# An antibody Fv against a Carbonactinospora thermoautotrophica regulatory protein

The target, a regulatory protein from Carbonactinospora thermoautotrophica: MRYIPVDTSAMTFVAMGGAKPKIKDPKTGEVRVTEDGRTLYTVVLMAIRDDEGEQVKVTVAASEPPVFRAGMPVRVEGLEAFGWETKDPRTGELRHGIAFRAASITPLAAAVKGAA

The starting Fv, numbered sequentially along each chain: VH: DVQLQESGPSLVKPSQTLSLTCSVTGDSLDYIGASWIRKFPGNRLEYMGYVFLRSLLYYNPSLKSRISITRDTSKNQYYLDLNSVTTEDTATYYCANMQLEYWGQGTLVTVSA VL: DIVLTQSPATLSVTPGNSVSLSCRASQSISGNVHWYQQKSHESPRLLIKAASILDSGIPSRFSGSGSGTDFTLSINSVETEDFGMYFCQQDYDMQTTFGGGTKLEIK

Predicted starting complex, target first:
Amino acid sequence: MRYIPVDTSAMTFVAMGGAKPKIKDPKTGEVRVTEDGRTLYTVVLMAIRDDEGEQVKVTVAASEPPVFRAGMPVRVEGLEAFGWETKDPRTGELRHGIAFRAASITPLAAAVKGAA
Amino acid sequence: DVQLQESGPSLVKPSQTLSLTCSVTGDSLDYIGASWIRKFPGNRLEYMGYVFLRSLLYYNPSLKSRISITRDTSKNQYYLDLNSVTTEDTATYYCANMQLEYWGQGTLVTVSA
Amino acid sequence: DIVLTQSPATLSVTPGNSVSLSCRASQSISGNVHWYQQKSHESPRLLIKAASILDSGIPSRFSGSGSGTDFTLSINSVETEDFGMYFCQQDYDMQTTFGGGTKLEIK
């Protein structure tokens, strides 16, 4: 199974910075787009569970660049994990990791007013 | 609303550790991290770093060897320790939430022999 | 580091006139610019977030514009309480930085 749904029901997400366009060609600055014309962005989020946090970098498609402020709570929908590996054909060395993608990342209209 | 207030010594000698406390009042602190910012003479602002929850998230690389930011949730307090200070560390120190929307009133710290 | 360059360093204006303050980023930061006002003996006050969104309680004579590398704070019909320092700030990456500031002073 290439894409693994992530159970986020016990998690809170906070953006750690802005959304960065995912670059396809560094020489030209060409960005990656979906078939329906939306640009791919990467966003660093803090995934929080039981007062513990872990940074995750998540890919999301959007028609316009989203603006996430550092510390902004966000709703993440359709989070999936994707395992990848590459093998150097000359040395046989395996490199591997886990990438994340989401169907959407949207600002929460109000942080808990810790405010409030 | 959230209110923040800095406290600590106003005078510190060179080579000592500068220790400041940020006290937070208002509703919940659980999902609000805290940042430390300082303003030098001449009106330059420097972002020093933040702590979110109980974990360290970021220190300004120029300070990374000297800075520690910590939190005590039971007291609703955040702490700044800056080691090995010099006169160049003379500044007004502010604490703020992570989004930099709520700021303390600031405390002037002078580093002088 | 993302460097924010503010200009001019000092801007003299007669109350009632309008002004624009510039903030330029050393690389594209999308809309991740925020503007603060700091009056003498006060803490910074958030005015504009995300380049163009007015913070709650800020008078409508303040506005922001720009995207990418060039950002502007505009004050329509400056009032006497508006004099002080203005800073831009970016949070596009984890290395939050501030601009050098613009002092708005009475002409």

Every structure and outcome here is a computed prediction, not a laboratory measurement.

## CDR-H1 and CDR-L3

Does the Fv bind the target better with VH D27M, VH S28H and VL D93Q?

No, it is predicted to bind far worse. VH D27 grazes target A115 and VL D93 grazes target K20, whereas their replacements find no lasting partner. VH position 28 has none before or after. Such faint contacts do not explain so large a drop.

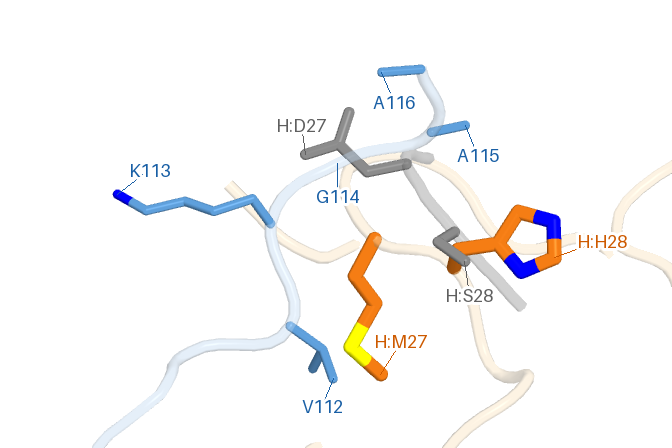
VH D27M and S28H near target V112 to A116, with old side chains gray, new ones orange and target residues blue. Dashes in these pictures mark polar contacts in a single prediction; the text follows the consensus of the predictions, so the two can differ.

Are VL K49E, D91L and D93Y likely to harm binding?

Yes, severe harm is predicted. In the starting design, VL K49 lies against the like-charged target R69, VL D93 brushes target K20, and VL D91 rests on target R69 and A70, hydrogen-bonding to the latter's backbone. A leucine side chain cannot form such a bond, which may matter, but the mutant cannot be placed reliably on the target.

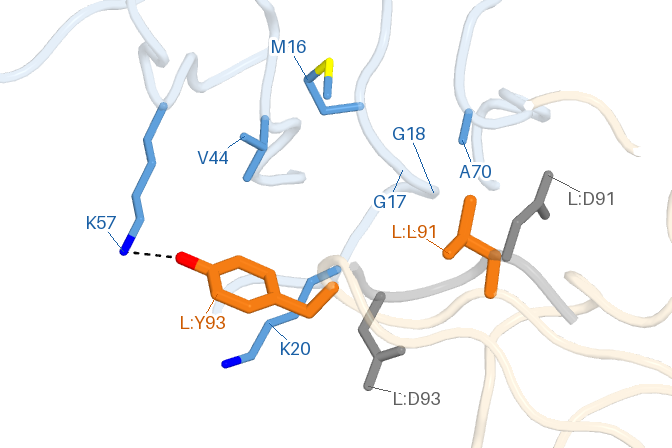
VL D91L and D93Y, with target M16, G18, K20 and A70.

## The VH loops and their VL neighbors

Does the mutant with VH S28L and Q99E lose or gain affinity relative to the running best?

Neither, according to the prediction. VH E99 keeps the glutamine's backbone hydrogen bond to target R69 and its contact with G71, adding a salt bridge to R69 and contact with M72. VH position 28 stays unengaged, and VH Y50 leaves target M16. The cost of stripping water from the new charge may offset the salt bridge.

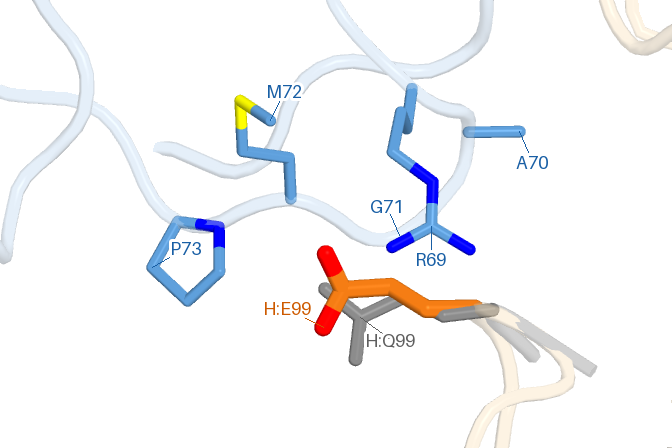
VH Q99E beside target R69 to P73.

Do VH L53Q, VH L57R and VL Y92L strengthen or weaken the complex?

They greatly weaken the modelled complex. VH L53 sits against target I48, but the polar glutamine only skims I48 and D51. VL L92 preserves the tyrosine's backbone bond to target G18 and its packing with G18 and K20, while VH position 57 remains free. The pose shifts, giving VL D93 a salt bridge to target K20 but parting VL D91 from target R69. Lost hydrophobic contact at VH 53 is one plausible cause.

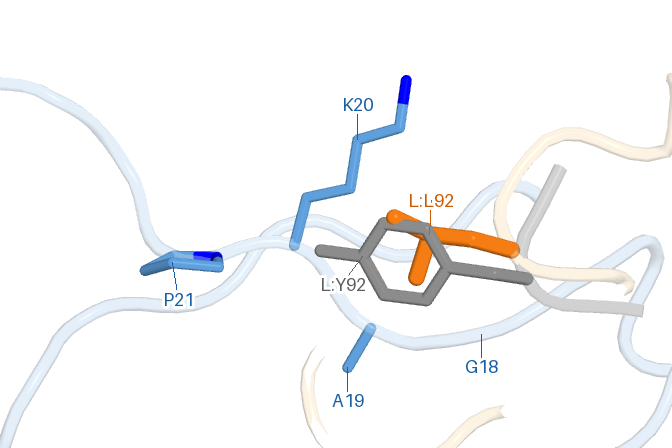
VL Y92L beside target G18 to P21.

How does binding shift, if at all, with VH L57T and M98L?

Predicted binding stays about level. VH M98 touches target M16 and G71, and leucine retains only G71. VH position 57 still has no partner. VH Y50 also loses target M16, but VL D93 pairs with target K20 and VL M94 reaches target A70, so gains and losses may balance.

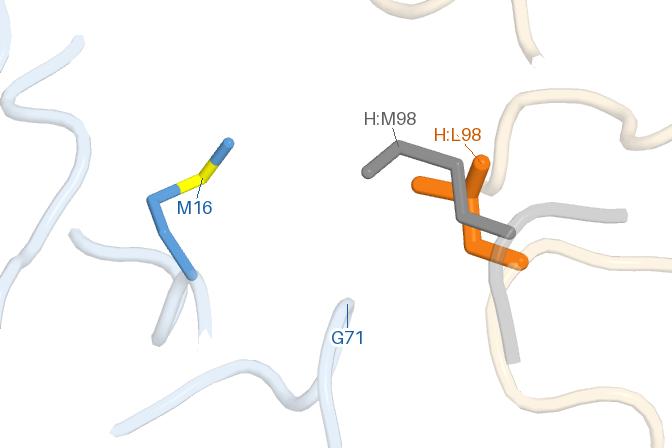
VH M98L with target M16 and G71.

## Around target R69

Is binding better with VH L53I, VL N32Y and VL M94L?

No, it is computed to be far worse. VL N32 hydrogen-bonds to the backbone of target F68; the larger tyrosine instead lies against target G18 and A19 and bonds to the backbones of A19 and P66. VH position 53 switches from target I48 to M46, and VL position 94 from target Q55 to M16. VH E101 also stops packing against target R69. The new contacts appear to be poor substitutes, though no single change can be blamed.

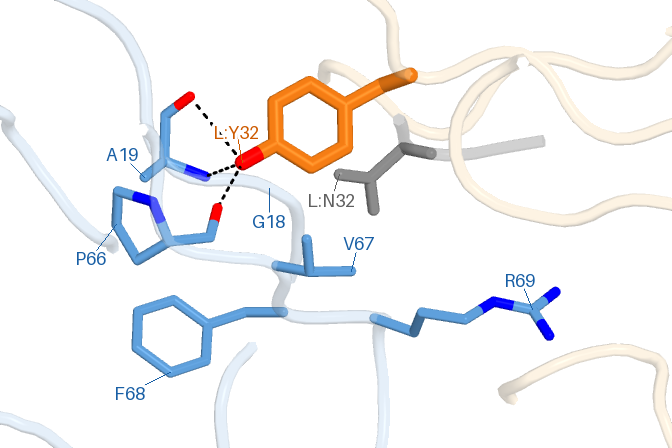
VL N32Y among target G18, A19, P66 and F68.

Are VH M98H and VL K49E likely to be harmful?

Yes, they are expected to damage binding badly. VL E49 turns a like-charge encounter with target R69 into a salt bridge, and VL H34 and D91 also form new bonds to that arginine. However, VH H98 keeps target G71 without M16, VL D91 loses its bond to the target A70 backbone, and VH E101 loses its packing against R69. Extra charge pairing seems unable to compensate.

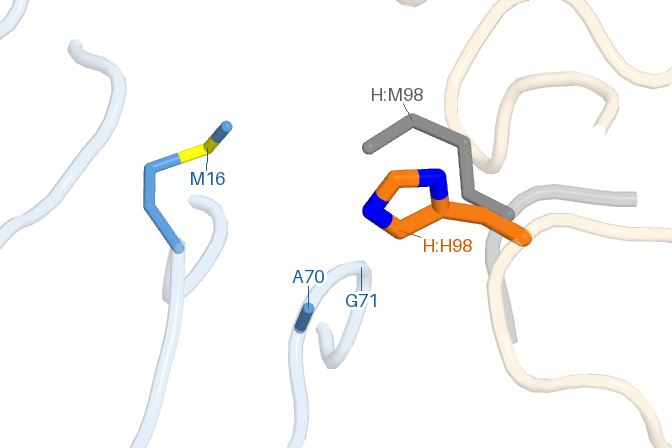
VH M98H with target M16, A70 and G71.

Relative to the running best, is affinity lost or gained with VH D27E, VL N32D and VL H34K?

Much predicted affinity is lost, and no dependable binding arrangement emerges. Beforehand, VH D27 skims target A115, VL N32 bonds to the target F68 backbone, and VL H34 leans on target R69. Aspartate lacks asparagine's side-chain hydrogen-bond donor, and lysine could repel the arginine, but both explanations are conjecture.

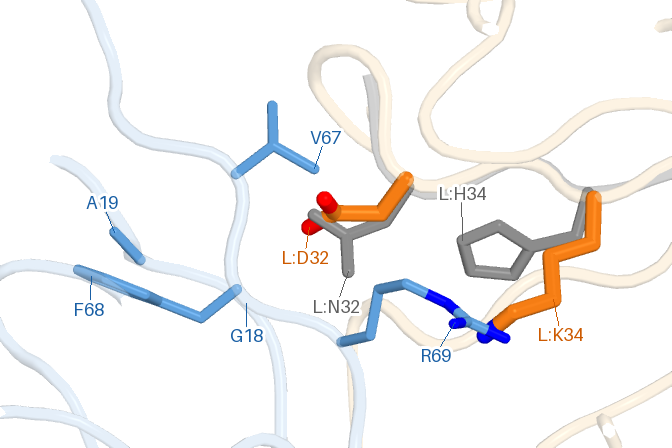
VL N32D and H34K near target F68 and R69, with the mutant laid onto the earlier design's pose.

Is the complex stronger or weaker with VH D27W, VH M98K and VL H34E?

It is predicted to be much weaker. VL E34 adds a salt bridge to the histidine's contact with target R69. VH K98 keeps target G71 but trades M16 for a hydrogen bond to the A70 backbone, and VH W27 loses the faint touch on target A115. The Fv moves, separating VH Y50, F52 and Q99 from target M16, M46 and G71, respectively. Polar gains may again come at the expense of packing.

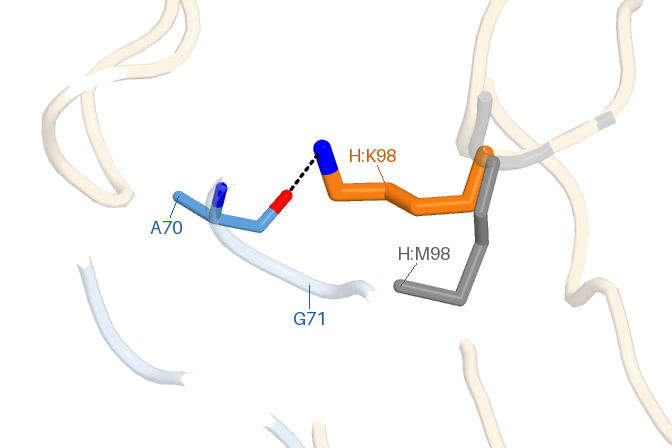
VH M98K by target A70 and G71, with the old binder laid onto the new pose.

Which way, if any, does binding move with VH F52V, VH Q99H and VL N32T?

Computed binding moves sharply downward. In the running best, VH F52 covers target M46 and I48, VH Q99 engages target R69 and G71, and VL N32 bonds to target F68. Valine and threonine may be too short to maintain their predecessors' contacts, but the mutant's placement is too uncertain to tell.

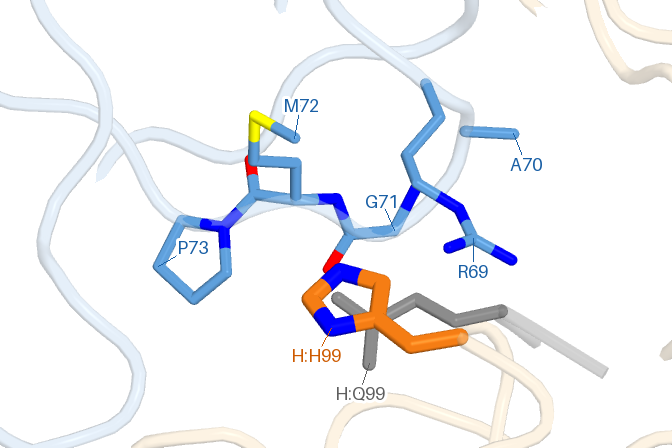
VH Q99H alongside target R69 to P73.

Does the Fv bind better with VH Q99M and VL S30M?

Yes, it is predicted to bind better, and both changes enter the running best. VH M99 preserves the backbone hydrogen bond to target R69 and the contact with G71, and now also nestles against R69 and M72. Where VL S30 only brushes target P65 and V67, methionine settles against P21 and P65. Flexible, nonpolar side chains plausibly suit both surfaces, although their separate contributions are unknown.

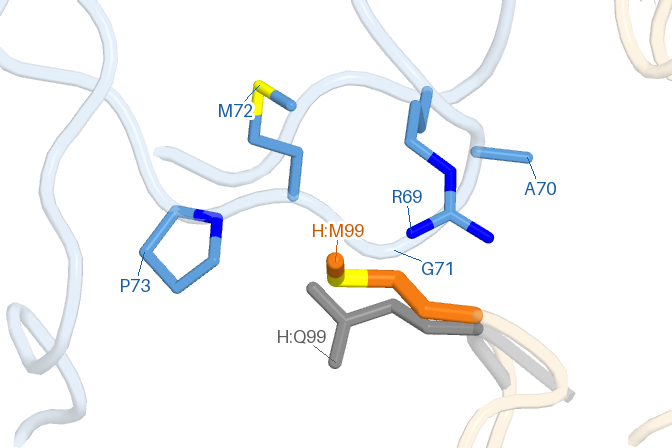
VH Q99M with target R69, G71 and M72.

## CDR-H2, neighboring loops and the target's strands

Are VH Y31F, Y50K and L53F likely to hurt binding?

No, the predicted effect is neutral. VH F53 extends the leucine's contact with target I48 to T12, V14 and P73. Meanwhile, VH F31 leaves target I48 and merely grazes V112, and VH K50 exchanges target M16 for a bond to the A70 backbone. In the shifted pose, VH F52 loses target M46 and I48, so packing seems to be redistributed with no net benefit.

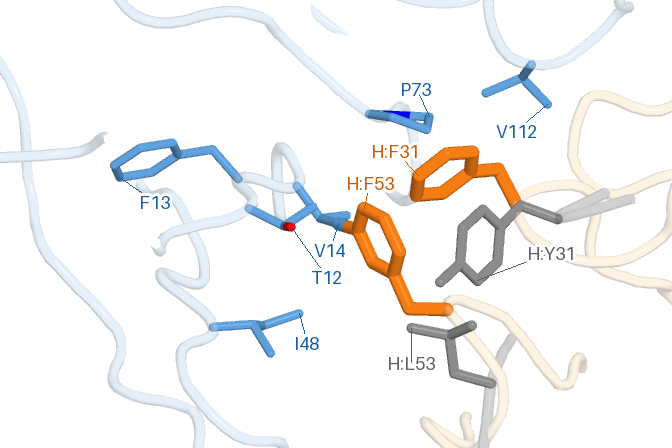
VH L53F and Y31F near target V14, I48, P73 and V112, with the old binder laid onto the new pose.

Does the mutant with VH L53S and VL D93T gain or lose affinity against the running best?

It loses predicted affinity. Serine replaces the leucine's packing against target I48 with glancing contacts at I48 and D51. VL position 93 stays marginal, skimming target M16 and A70 instead of M16 and K20. The pose shifts, and VH F52 and M99 lose target M46 and G71, respectively. Together with the earlier glutamine mutant, this suggests that a polar side chain suits VH 53 poorly.

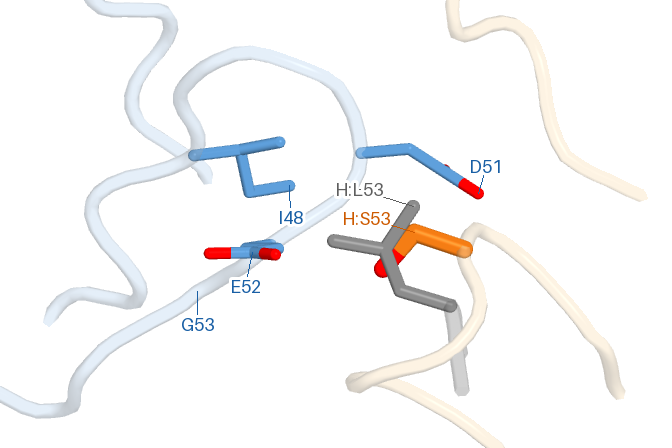
VH L53S beside target I48 and D51 to G53.

Do VH F52H and VL N32S tighten or loosen the complex?

They loosen it in the prediction. VH F52 spans target V14, M46 and I48 in the running best, whereas the more polar histidine hardly reaches V14 and I48. VL S32 lacks the asparagine's hydrogen bond to target F68 and only brushes G18 and F68. Either loss could account for the decline.

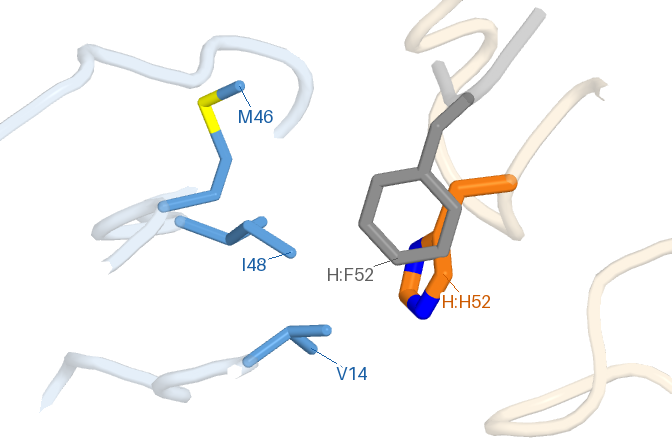
VH F52H facing target V14, M46 and I48.

Does binding shift with VH Y31F, VH M98L and VL G31R?

No, modelled binding is about the same. VH F31 gives up target I48, and VH L98 keeps target G71 while dropping M16 and A70. In possible compensation, VL R31 rests on target V67, which the glycine scarcely meets, and VH R54 gains a salt bridge to target E52.

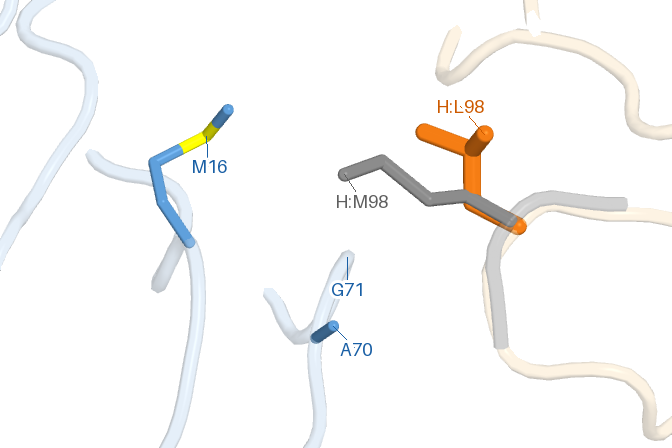
VH M98L near target M16, A70 and G71.

Is the target bound better with VH F52I, L56G and E101D?

Yes, better binding is predicted, and all three changes are kept. VH I52 holds target V14 but releases M46 and I48. VH G56 only grazes target M46, where leucine lies against M16 and M46, and VH D101 maintains the salt bridge to target R69. Elsewhere, VH M99 gains a backbone-to-backbone hydrogen bond with target A70, and VL M94 meets target V44. Smaller side chains may let the Fv seat more favorably, but no change is tested alone.

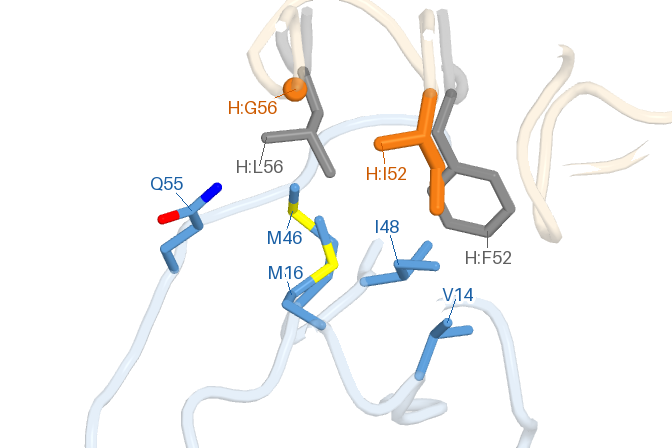
VH F52I and L56G with target V14, M16, M46 and I48.

## The whole interface

The best design overall carries VH F52I, L56G, Q99M and E101D with VL S30M. It is predicted to bind far better than the start, with a confidently modelled interface.

Its sequence: VH: DVQLQESGPSLVKPSQTLSLTCSVTGDSLDYIGASWIRKFPGNRLEYMGYVILRSGLYYNPSLKSRISITRDTSKNQYYLDLNSVTTEDTATYYCANMMLDYWGQGTLVTVSA VL: DIVLTQSPATLSVTPGNSVSLSCRASQSIMGNVHWYQQKSHESPRLLIKAASILDSGIPSRFSGSGSGTDFTLSINSVETEDFGMYFCQQDYDMQTTFGGGTKLEIK

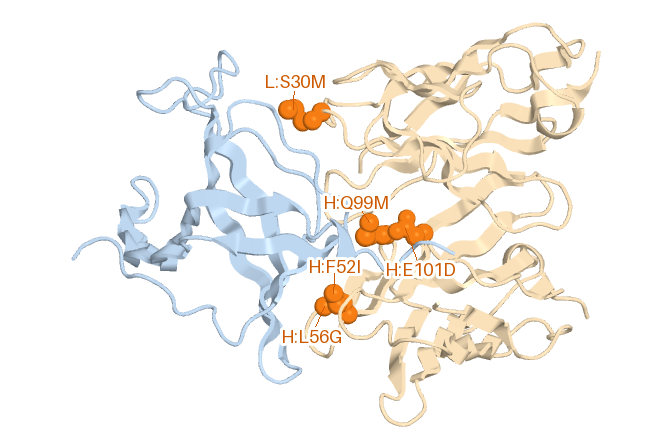
The final complex, with the target pale blue, the binder pale orange and side chains that differ from the start as orange spheres.

The predictions favor a binder that surrounds target F68 to M72. An acidic residue at VH 101 pairs with target R69, while VL H34 and K49 flank it. VL N32 and D91 supply polar side chains for the backbones of target F68 and A70, and VL 92 uses its own backbone to hold target G18. Methionines at VH 98 and 99 provide flexible packing, with leucine apparently tolerated at 98.

Around this center, the predictions favor nonpolar side chains: methionine at VL 30 for target P21 and P65, isoleucine at VH 52 for target V14, leucine or perhaps phenylalanine at VH 53 for target I48, and methionine at VL 94 for target M16 and V44. VH 56 can be as small as glycine.

They disfavor mutants that replace VL N32, put polar residues at VH 52 or 53, or introduce new charges at VL 34 or 49, even when another salt bridge to target R69 results. Because every mutant combines changes, these preferences for individual positions remain inferences.